# Minibinder design against rhamnosyl O-methyltransferase

The target is rhamnosyl O-methyltransferase from Diacronema lutheri.

Target sequence: MAMLVLVASVRGLSGPVTRFEGRRFVPYDERSPRSALSSELVDMLNAKKRTNMNWRGVPMLKSPFDACILIELLRELHPATVIELGALAGGSALFIADQLKALSISPSHVYSIDNSVERLHPNALRAQLTHNLSFVPADARDLGAILTDEFMAQLPHPILVLEDAHVNVVGVLQWFDRHLHAGDYVIIEDTVDTQKANAVSHFLSLQPTGKYAVDAHLCDYFGPNACWCPNSFLRRMRD

Starting binder: MSVLKRLIELFGEEDGEAAAKELVRNASPADKARSRKYGEMKVEAWQKVLDYDPGGELSEEAQRQYDINMRLLKALAES

Computed backbone of the complex, before any changes:
């Protein structure tokens, strides 16, 4: 088998700690916003994401960098609850539910939230019958009407929140802030966009020092902020 | 517990319809409007599944989910 040769080659080149010797969970204000991804590559991939990116035929607007990083996060975090704001066609929700199943992460459940079901693909919708996945019609401006305090209090941790609706971003983050615990996790999608990054910075400026930290390991997995979520893989560090 | 969550639970139970109708009757106008919109979107979503894959075991459960939400909508309309 070739597996032994491959492992030896990887060990000789990578070393167990040589690529990332810095502190993993870093204050946001200590992080550079720079990305190793060239603007040409970002523009090219953005142009293709809207037409070509899918999971099992269901549109999924996620870069290959972010998809890979998310798989690693799921494996490591072992979330019992995933809450996604912004379902679109449902491809990302199906992707996450498939990864949780493939990784034997159980018990777990994905709640994918959108104010419309018009764009939901039937393959994603029917996965509610075969996976621990629910598409939940709700308004990001009034999450408490559907995701009540009682509902949120009963959810098993760790909780992973993905903010991908781009509506009421600071309000959404403040809502989840009241319900998250130490060890929980927040991804704010598309902070390559300056307006979105400013919303994250503003939200964090309202928080006590040290309550959230940037996961530098994941943000820098392929190089400094080589993802669509520069500095916005956030670990909840304390209650 | 939200009125909507409780309604969905009751309509999913074999003998919960009477309690669900009473809860609907006593619900605020805002809760009724929210529940109606939720039910309409769920009926639309499950109809898409039924149209896409009309046979087999998944079709039976998809139909059950559709019917739960249709019963919700009927109760709201009658209140």
């Amino acid at each position: 088998m070739a597996m032994l040769v491959l492992v030896a080659s990887v060990r000789g080149l990578s070393g167990p700690v040589t690529r990332f010797e810095g502190r993993r969970f870093v204050p946001y204000d200590e992080r550079s916003p720079r990305s190793a991804l060239s603007s040409e590559l970002v523009d090219m991939l953005n142009a293709k994401k809207r037409t070509n990116m899918n999971w099992r035929g269901v549109p999924m607007l996620k870069s290959p960098f972010d998809a890979c990083i998310l798989i690693e996060l799921l494996r490591e975090l072992h979330p019992a609850t995933v809450i996604e704001l912004g379902a679109l066609a449902g491809g990302s929700a199906l992707f996450i539910a498939d990864q949780l199943k493939a990784l034997s992460i159980s018990p777990s459940h994905v709640y994918s939230i959108d104010n419309s079901v018009e764009r939901l693909h039937p393959n994603a919708l029917r996965a509610q019958l075969t996976h621990n996945l629910s598409f939940v019609p709700a308004d990001a401006r009034d999450l408490g009407a559907i995701l009540t305090d009682e509902f949120m209090a009963q959810l098993p941790h760790p909780i992973l929140v993905l903010e991908d609706a781009h509506v009421n971003v600071v309000g959404v983050l403040q809502w989840f802030d009241r319900h998250l615990h130490a060890g929980d996790y927040v991804i704010i999608e598309d902070t390559v966009d300056t307006q979105k990054a400013n919303a994250v910075s503003h939200f964090l400026s309202l928080q006590p020092t040290g309550k959230y930290a940037v996961d530098a390991h994941l943000c820098d997995y392929f190089g400094p902020n080589a993802c669509w979520c520069p500095n916005s893989f956030l670990r909840r560090m304390r209650d | 517990m939200s009125v909507l969550k409780r309604l969905i639970e009751l309509f999913g139970e074999e003998d919960g319809e009477a309690a669900a109708k009473e809860l609907v009757r006593n619900a605020s106008p805002a809760d009724k409007a929210r529940s109606r919109k939720y039910g309409e979107m769920k009926v639309e979503a499950w109809q898409k599944v039924l149209d896409y894959d009309p046979g087999g075991e998944l079709s039976e459960e998809a139909q059950r989910q559709y019917d739960i939400n249709m019963r919700l909508l009927k109760a709201l309309a009658e209140s």

All structures and binding changes here are a computer model's predictions, not measurements.

## Trial 1: K48->T

K48, on the binder's helix 3, hydrogen-bonded to the backbone of target V117, E118 and L120 and lay against L125. With K48->T the design ranked far lower, and the starting binder remained the running best. No reliable bound structure emerged. Threonine is probably too short to reach the loop carbonyls that lysine's amine can engage.

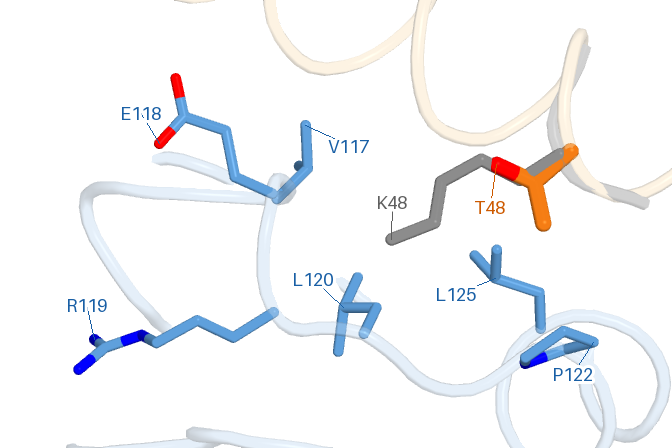
K48->T beside target V117, E118, L120 and L125, with the old side chain gray, the new one orange and target residues blue. Only one of the repeated predictions is pictured each time, with dashes for its possible hydrogen bonds; the text counts only contacts that most of the models share.

## Trial 2: K48->Y

K48->Y replaced the same loop-binding lysine with an aromatic residue. It was predicted to impair binding severely, gave no trustworthy placement and was dropped. Tyrosine has reach, but its rigid ring and neutral hydroxyl seem a poor substitute for a flexible, charged donor.

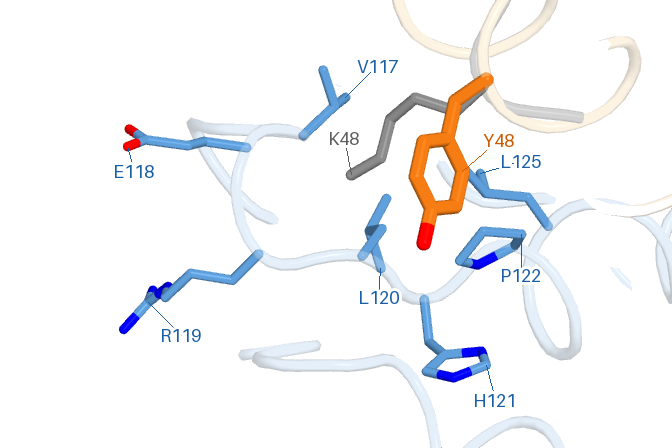
K48->Y near target V117, E118, L120 and L125.

## Trial 3: L4->N + K5->T + K48->I + Y52->I

In the binder's helix 1, L4 grazed target I146, and K5 grazed F151 and Q154. On helix 3, K48 held the target loop and Y52 rested on P122 and N123. The variant ranked far lower and was discarded. Its binding position was uncertain. Isoleucine cannot make K48's hydrogen bonds, which could explain the loss, though the other swaps may have contributed.

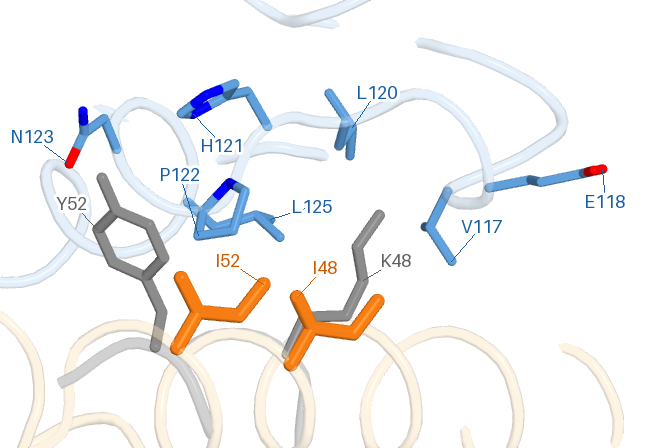
K48->I and Y52->I near target V117, L120, P122 and N123.

## Trial 4: K42->I

Binder K42, on helix 3, hydrogen-bonded to the backbone of target F135 and lay against P137. K42->I was predicted to impair binding sharply, so the lysine stayed. The model could not place this variant with confidence. A branched hydrocarbon probably suits the edge of this target strand less than a flexible hydrogen-bond donor does.

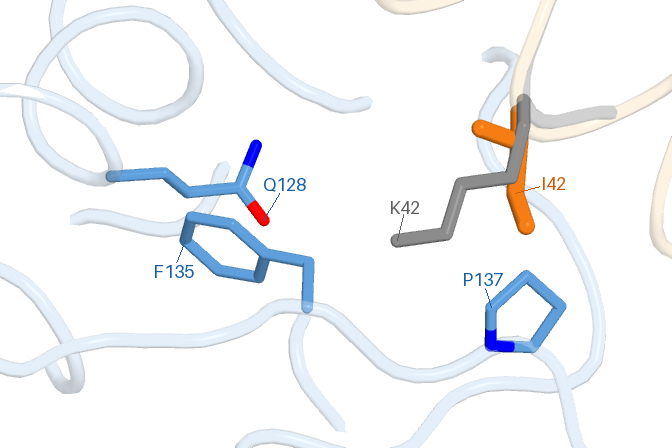
K42->I beside target Q128, F135 and P137.

## Trial 5: G56->H

G56, in the loop between binder helices 3 and 4, had no consistent contact with the target. G56->H ranked far higher and became the running best. The histidine lay against target R126, plausibly giving the arginine's flat end a surface that glycine lacks. The gain came although binder D53 lost its salt bridge to R126, K48 its contact with L125, and L58 its contact with T130.

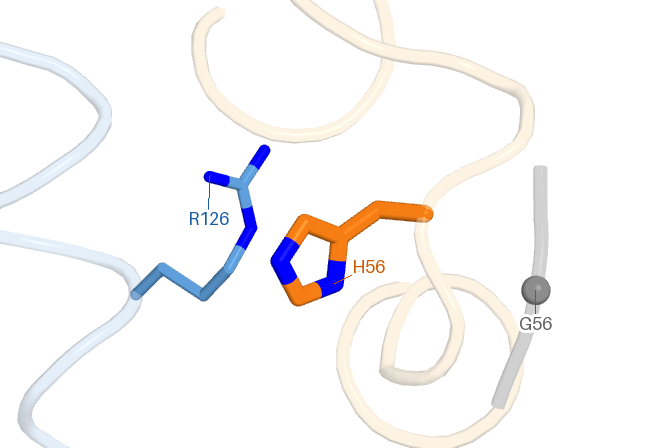
G56->H next to target R126.

## Trial 6: K5->Y + A62->V

Binder K5 now had no stable partner, and A62 on helix 4 only brushed target L129. Together the swaps were predicted to improve binding, and both were carried forward. Y5 met target V136, while V62 still only brushed L129. Binder S2 also gained contact with I146, and Y38 with A138 and I146. Added nonpolar contact may explain the result, but neither swap was tested alone.

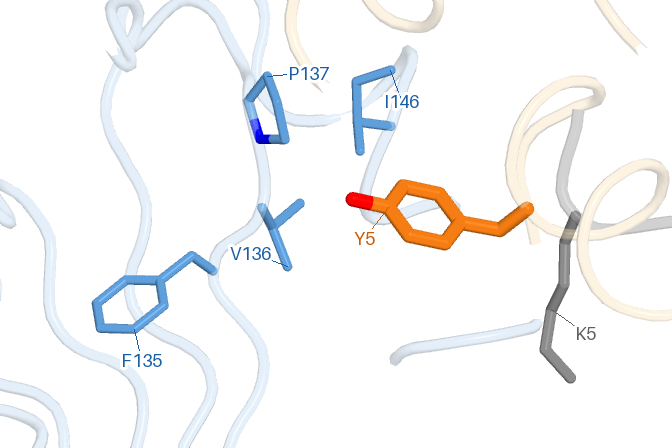
K5->Y near target V136 and I146.

## Trial 7: K42->R

In the running best, binder K42 made only light contact with target F135 and P137. K42->R ranked about level and was not adopted. Arginine touched the same residues just as lightly, and binder M1 lost contact with F151. Unlike isoleucine, another long donor appeared to be tolerated.

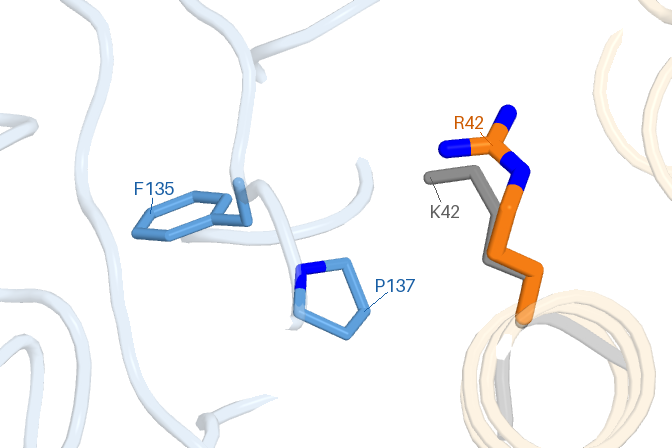
K42->R beside target F135 and P137.

## Trial 8: E44->A + K48->R + V49->I + E61->S

Binder E44 touched target V117, K48 bonded to the loop and touched P122, V49 sat against P122, L125 and R126, and E61 touched L129. This combination ranked far below the running best and was set aside.

R48 kept the bonds to V117 and L120 but merely rested against E118. Both it and I49 lost P122, A44 lost V117, and S61 only skimmed L129. Binder M41 and A45 lost contacts too. The interface apparently loosened in several places, so no single swap can be blamed.

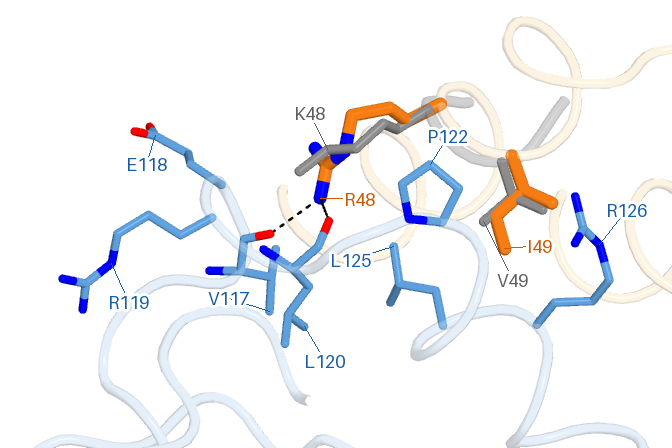
K48->R and V49->I among target V117, E118, L120, P122, L125 and R126.

## Trial 9: D53->E + L58->V

Binder D53, in the loop, now only grazed target R126, while L58 on helix 4 leaned on R126 and L129. The pair was predicted to impair binding and was not kept. E53 formed a salt bridge with R126, but the shorter V58 had no steady contact. Binder H56 lost R126 and K48 lost P122, although M41 gained N115. The salt bridge seemingly did not repay the lost packing.

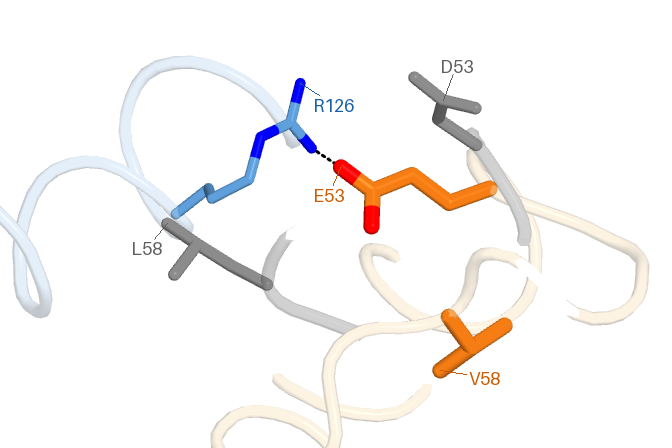
L58->V and D53->E around target R126.

## Trial 10: K37->R + M41->F

On the binder's helix 3, K37 had no regular target contact and M41 covered target S116, V117 and P137. The variant ranked higher and took over as the running best.

R37 reached P137, and F41 added F135 and V136 to methionine's contacts. Binder Y5 moved from V136 to F151, S2 left I146, and R34 traded packing on A145 for a bond to its backbone and contact with T148. An aromatic ring plausibly fills the largely nonpolar patch better, though the credit belongs to the pair.

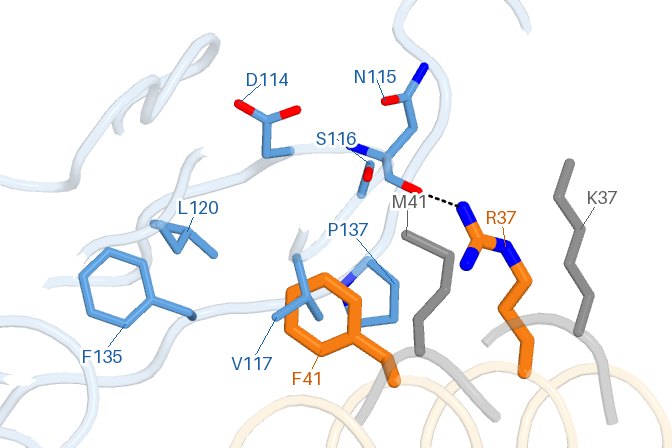
M41->F and K37->R by target S116, V117, F135 and P137.

## Trial 11: A45->I + D53->Q + E61->F + Q65->W

Binder A45 nestled against target V117 and L125, D53 grazed R126, and E61 and Q65 on helix 4 both touched L129. Predicted binding was heavily impaired, and none of the swaps was retained. No dependable complex was obtained. Isoleucine may have crowded alanine's close fit, or the aromatics may have been too bulky around L129.

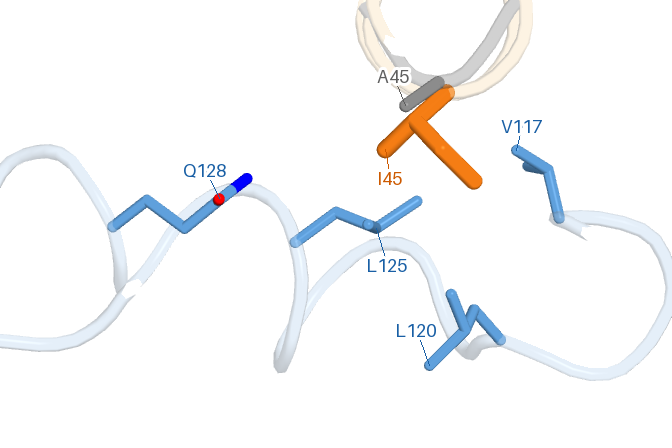
A45->I facing target V117, L120, L125 and Q128.

## Trial 12: F11->A + R25->K + K42->Q + L58->E

Binder F11 and R25, on helices 1 and 2, had no lasting target contacts. K42 now hydrogen-bonded to target Q128 and the F135 backbone, and L58 touched R126. These swaps were predicted to improve binding, and all entered the running best.

A11 and K25 remained out of contact, and Q42 preserved lysine's bonds, suggesting that a positive charge was unnecessary there. E58 lay against R126 and L129, where its negative charge may complement the arginine. Binder S2 gained contact with E150 and F151 and a backbone bond to Q154. The individual contributions were not separated.

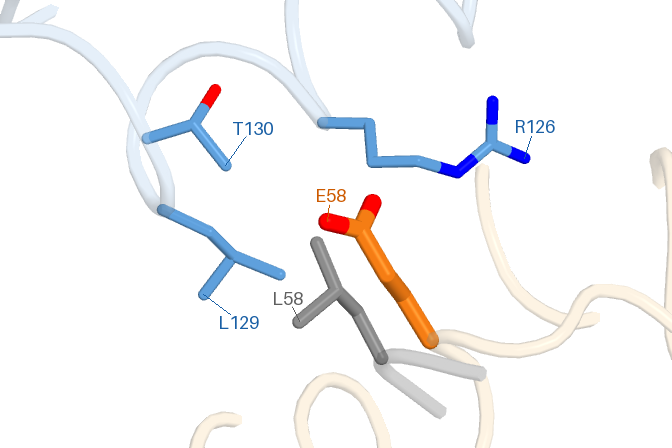
L58->E near target R126, L129 and T130.

## Trial 13: Y5->K + R37->K

Binder Y5 lay across target F151, Q154 and L155, while R37 bonded to the N115 backbone and touched P137. The ranking barely moved, and the running best stood. K5 covered the same residues, presumably with its hydrocarbon stem, and K37 kept P137 without the bond. Neither the ring nor that bond looked essential.

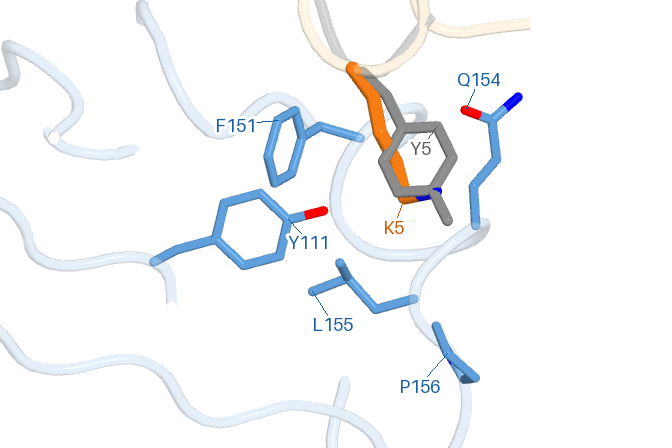
Y5->K against target F151, Q154 and L155.

## Trial 14: V49->D + H56->Y + E61->Y + Q65->Y

Binder V49 sat against target P122, L125 and R126, H56 touched R126, and E61 and Q65 touched L129. The set ranked far lower and went no further. Its bound arrangement was unreliable. Burying aspartate against proline and leucine is likely costly, but the tyrosines could also be responsible. As in trial 11, binder positions 61 and 65 had both become aromatic.

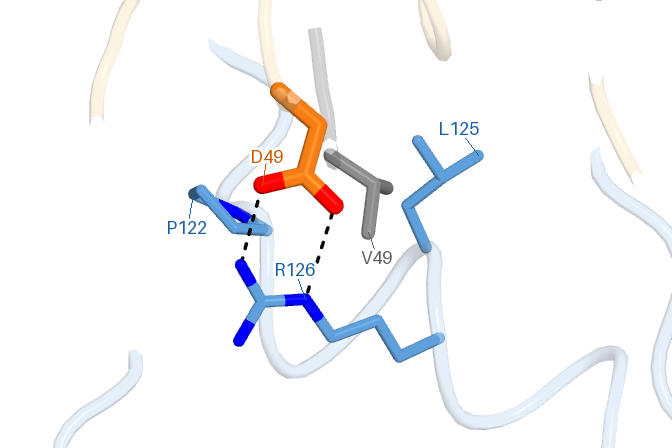
V49->D facing target P122, L125 and R126.

## Trial 15: Y38->L + Q42->E

On helix 3, binder Y38 skimmed target F135 and P137, and Q42 bonded to Q128 and the F135 backbone. The swaps were predicted to impair binding greatly and were left behind.

L38 settled on P137 and binder R37 gained I146, but E42 lost its hydrogen bonds, and S2 lost E150, F151 and Q154. Charged glutamate cannot donate to a backbone carbonyl, which fits the earlier results at position 42, though Y38->L may share the blame.

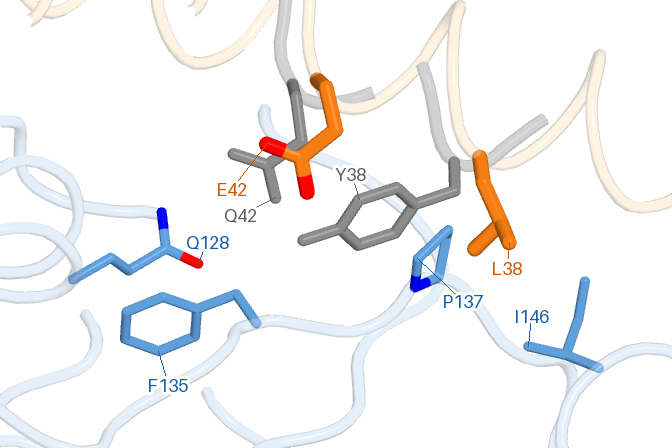
Y38->L and Q42->E near target Q128, F135 and P137.

## Trial 16: F41->W

Binder F41 covered target S116, V117, F135 and P137. F41->W left predicted binding essentially unchanged, and phenylalanine stayed. Tryptophan also reached D114, N115, L120 and V136 and bonded to the F135 backbone, while binder A45 lost V117. The patch evidently had room for a larger ring, but the contacts do not readily explain why it brought no gain.

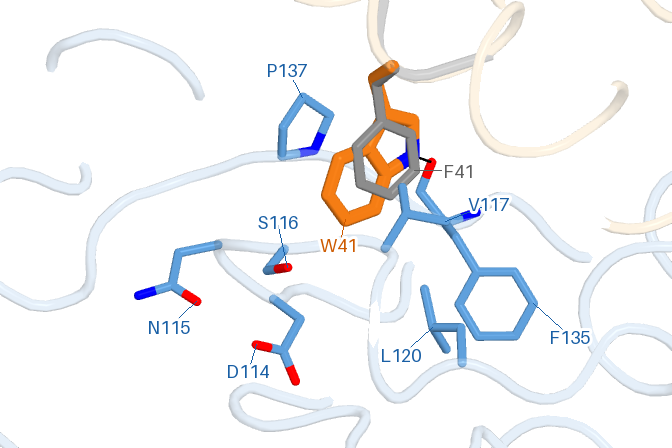
F41->W among target D114, N115, S116, V117, L120, F135 and P137.

## Trial 17: E58->W

Binder E58 rested against target R126 and L129. With E58->W the design ranked much the same, so the running best was unchanged. W58 touched L129 and T130 instead, and binder W46 gained L125. A negative charge thus seemed optional here, with a side chain long enough to reach the target helix perhaps mattering more.

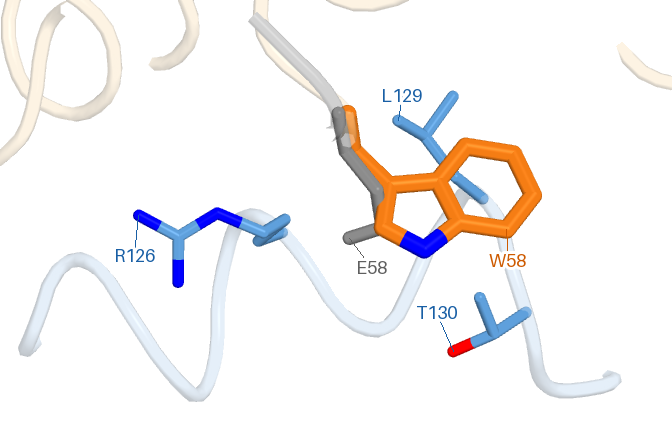
E58->W beside target R126, L129 and T130.

## Trial 18: M1->H + R37->K

The backbone of binder M1 hydrogen-bonded to target E150, while R37 bonded to the N115 backbone and touched P137. The pair made no appreciable difference to the ranking and was not taken up. H1 touched Q154 instead, K37 lay on P137 and I146 without the bond, and binder Y5 gained a bond to the Q154 backbone. These exchanges may have roughly cancelled.

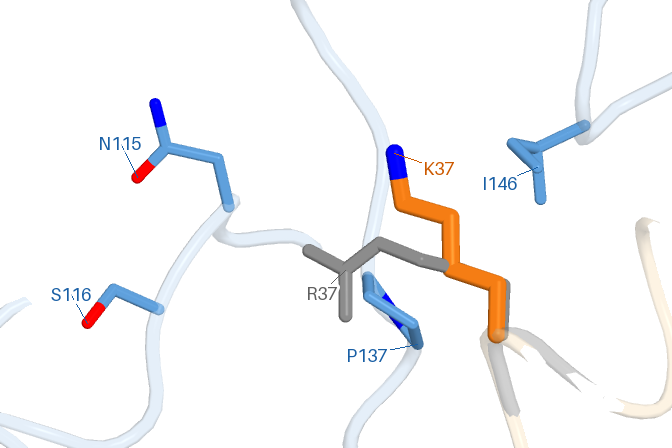
R37->K near target N115, P137 and I146.

## Final design and target preferences

The best design overall came from trial 12 and carried K5->Y + F11->A + R25->K + K37->R + M41->F + K42->Q + G56->H + L58->E + A62->V. It ranked far above the start, with a confidently predicted interface.

Final binder: MSVLYRLIELAGEEDGEAAAKELVKNASPADKARSRRYGEFQVEAWQKVLDYDPGHEESEEVQRQYDINMRLLKALAES

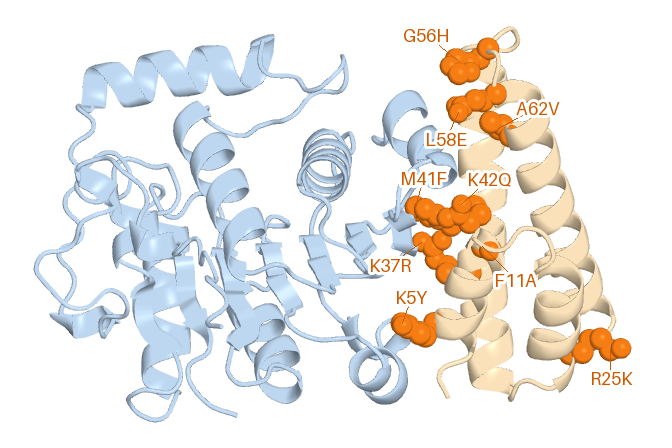
The final complex, with the target pale blue, the binder pale orange and side chains that differ from the start as orange spheres.

The predictions favor an interface centered on binder helix 3. They call for lysine at 48, bonding to the backbone of target V117, E118 and L120, and a donor such as glutamine, lysine or arginine at 42, beside F135. Phenylalanine or tryptophan suits position 41, over V117 and P137. Small, nonpolar A45 and V49 fit against target L125, although they were only varied alongside other swaps.

Around target R126 and L129, the predictions favor histidine at binder position 56, the clearest single gain, and glutamate, leucine or tryptophan at 58. The binder's N-terminal end adds contact with target E150, F151 and Q154, and positions 1, 5 and 37 appeared tolerant of the swaps tried.

The predictions argue most directly against replacing binder K48 or putting isoleucine at 42. With less certainty, they also disfavor acidic residues at 42 or 49, a bulkier residue at 45, paired aromatics at 61 and 65, and a salt bridge to target R126 gained at the expense of packing.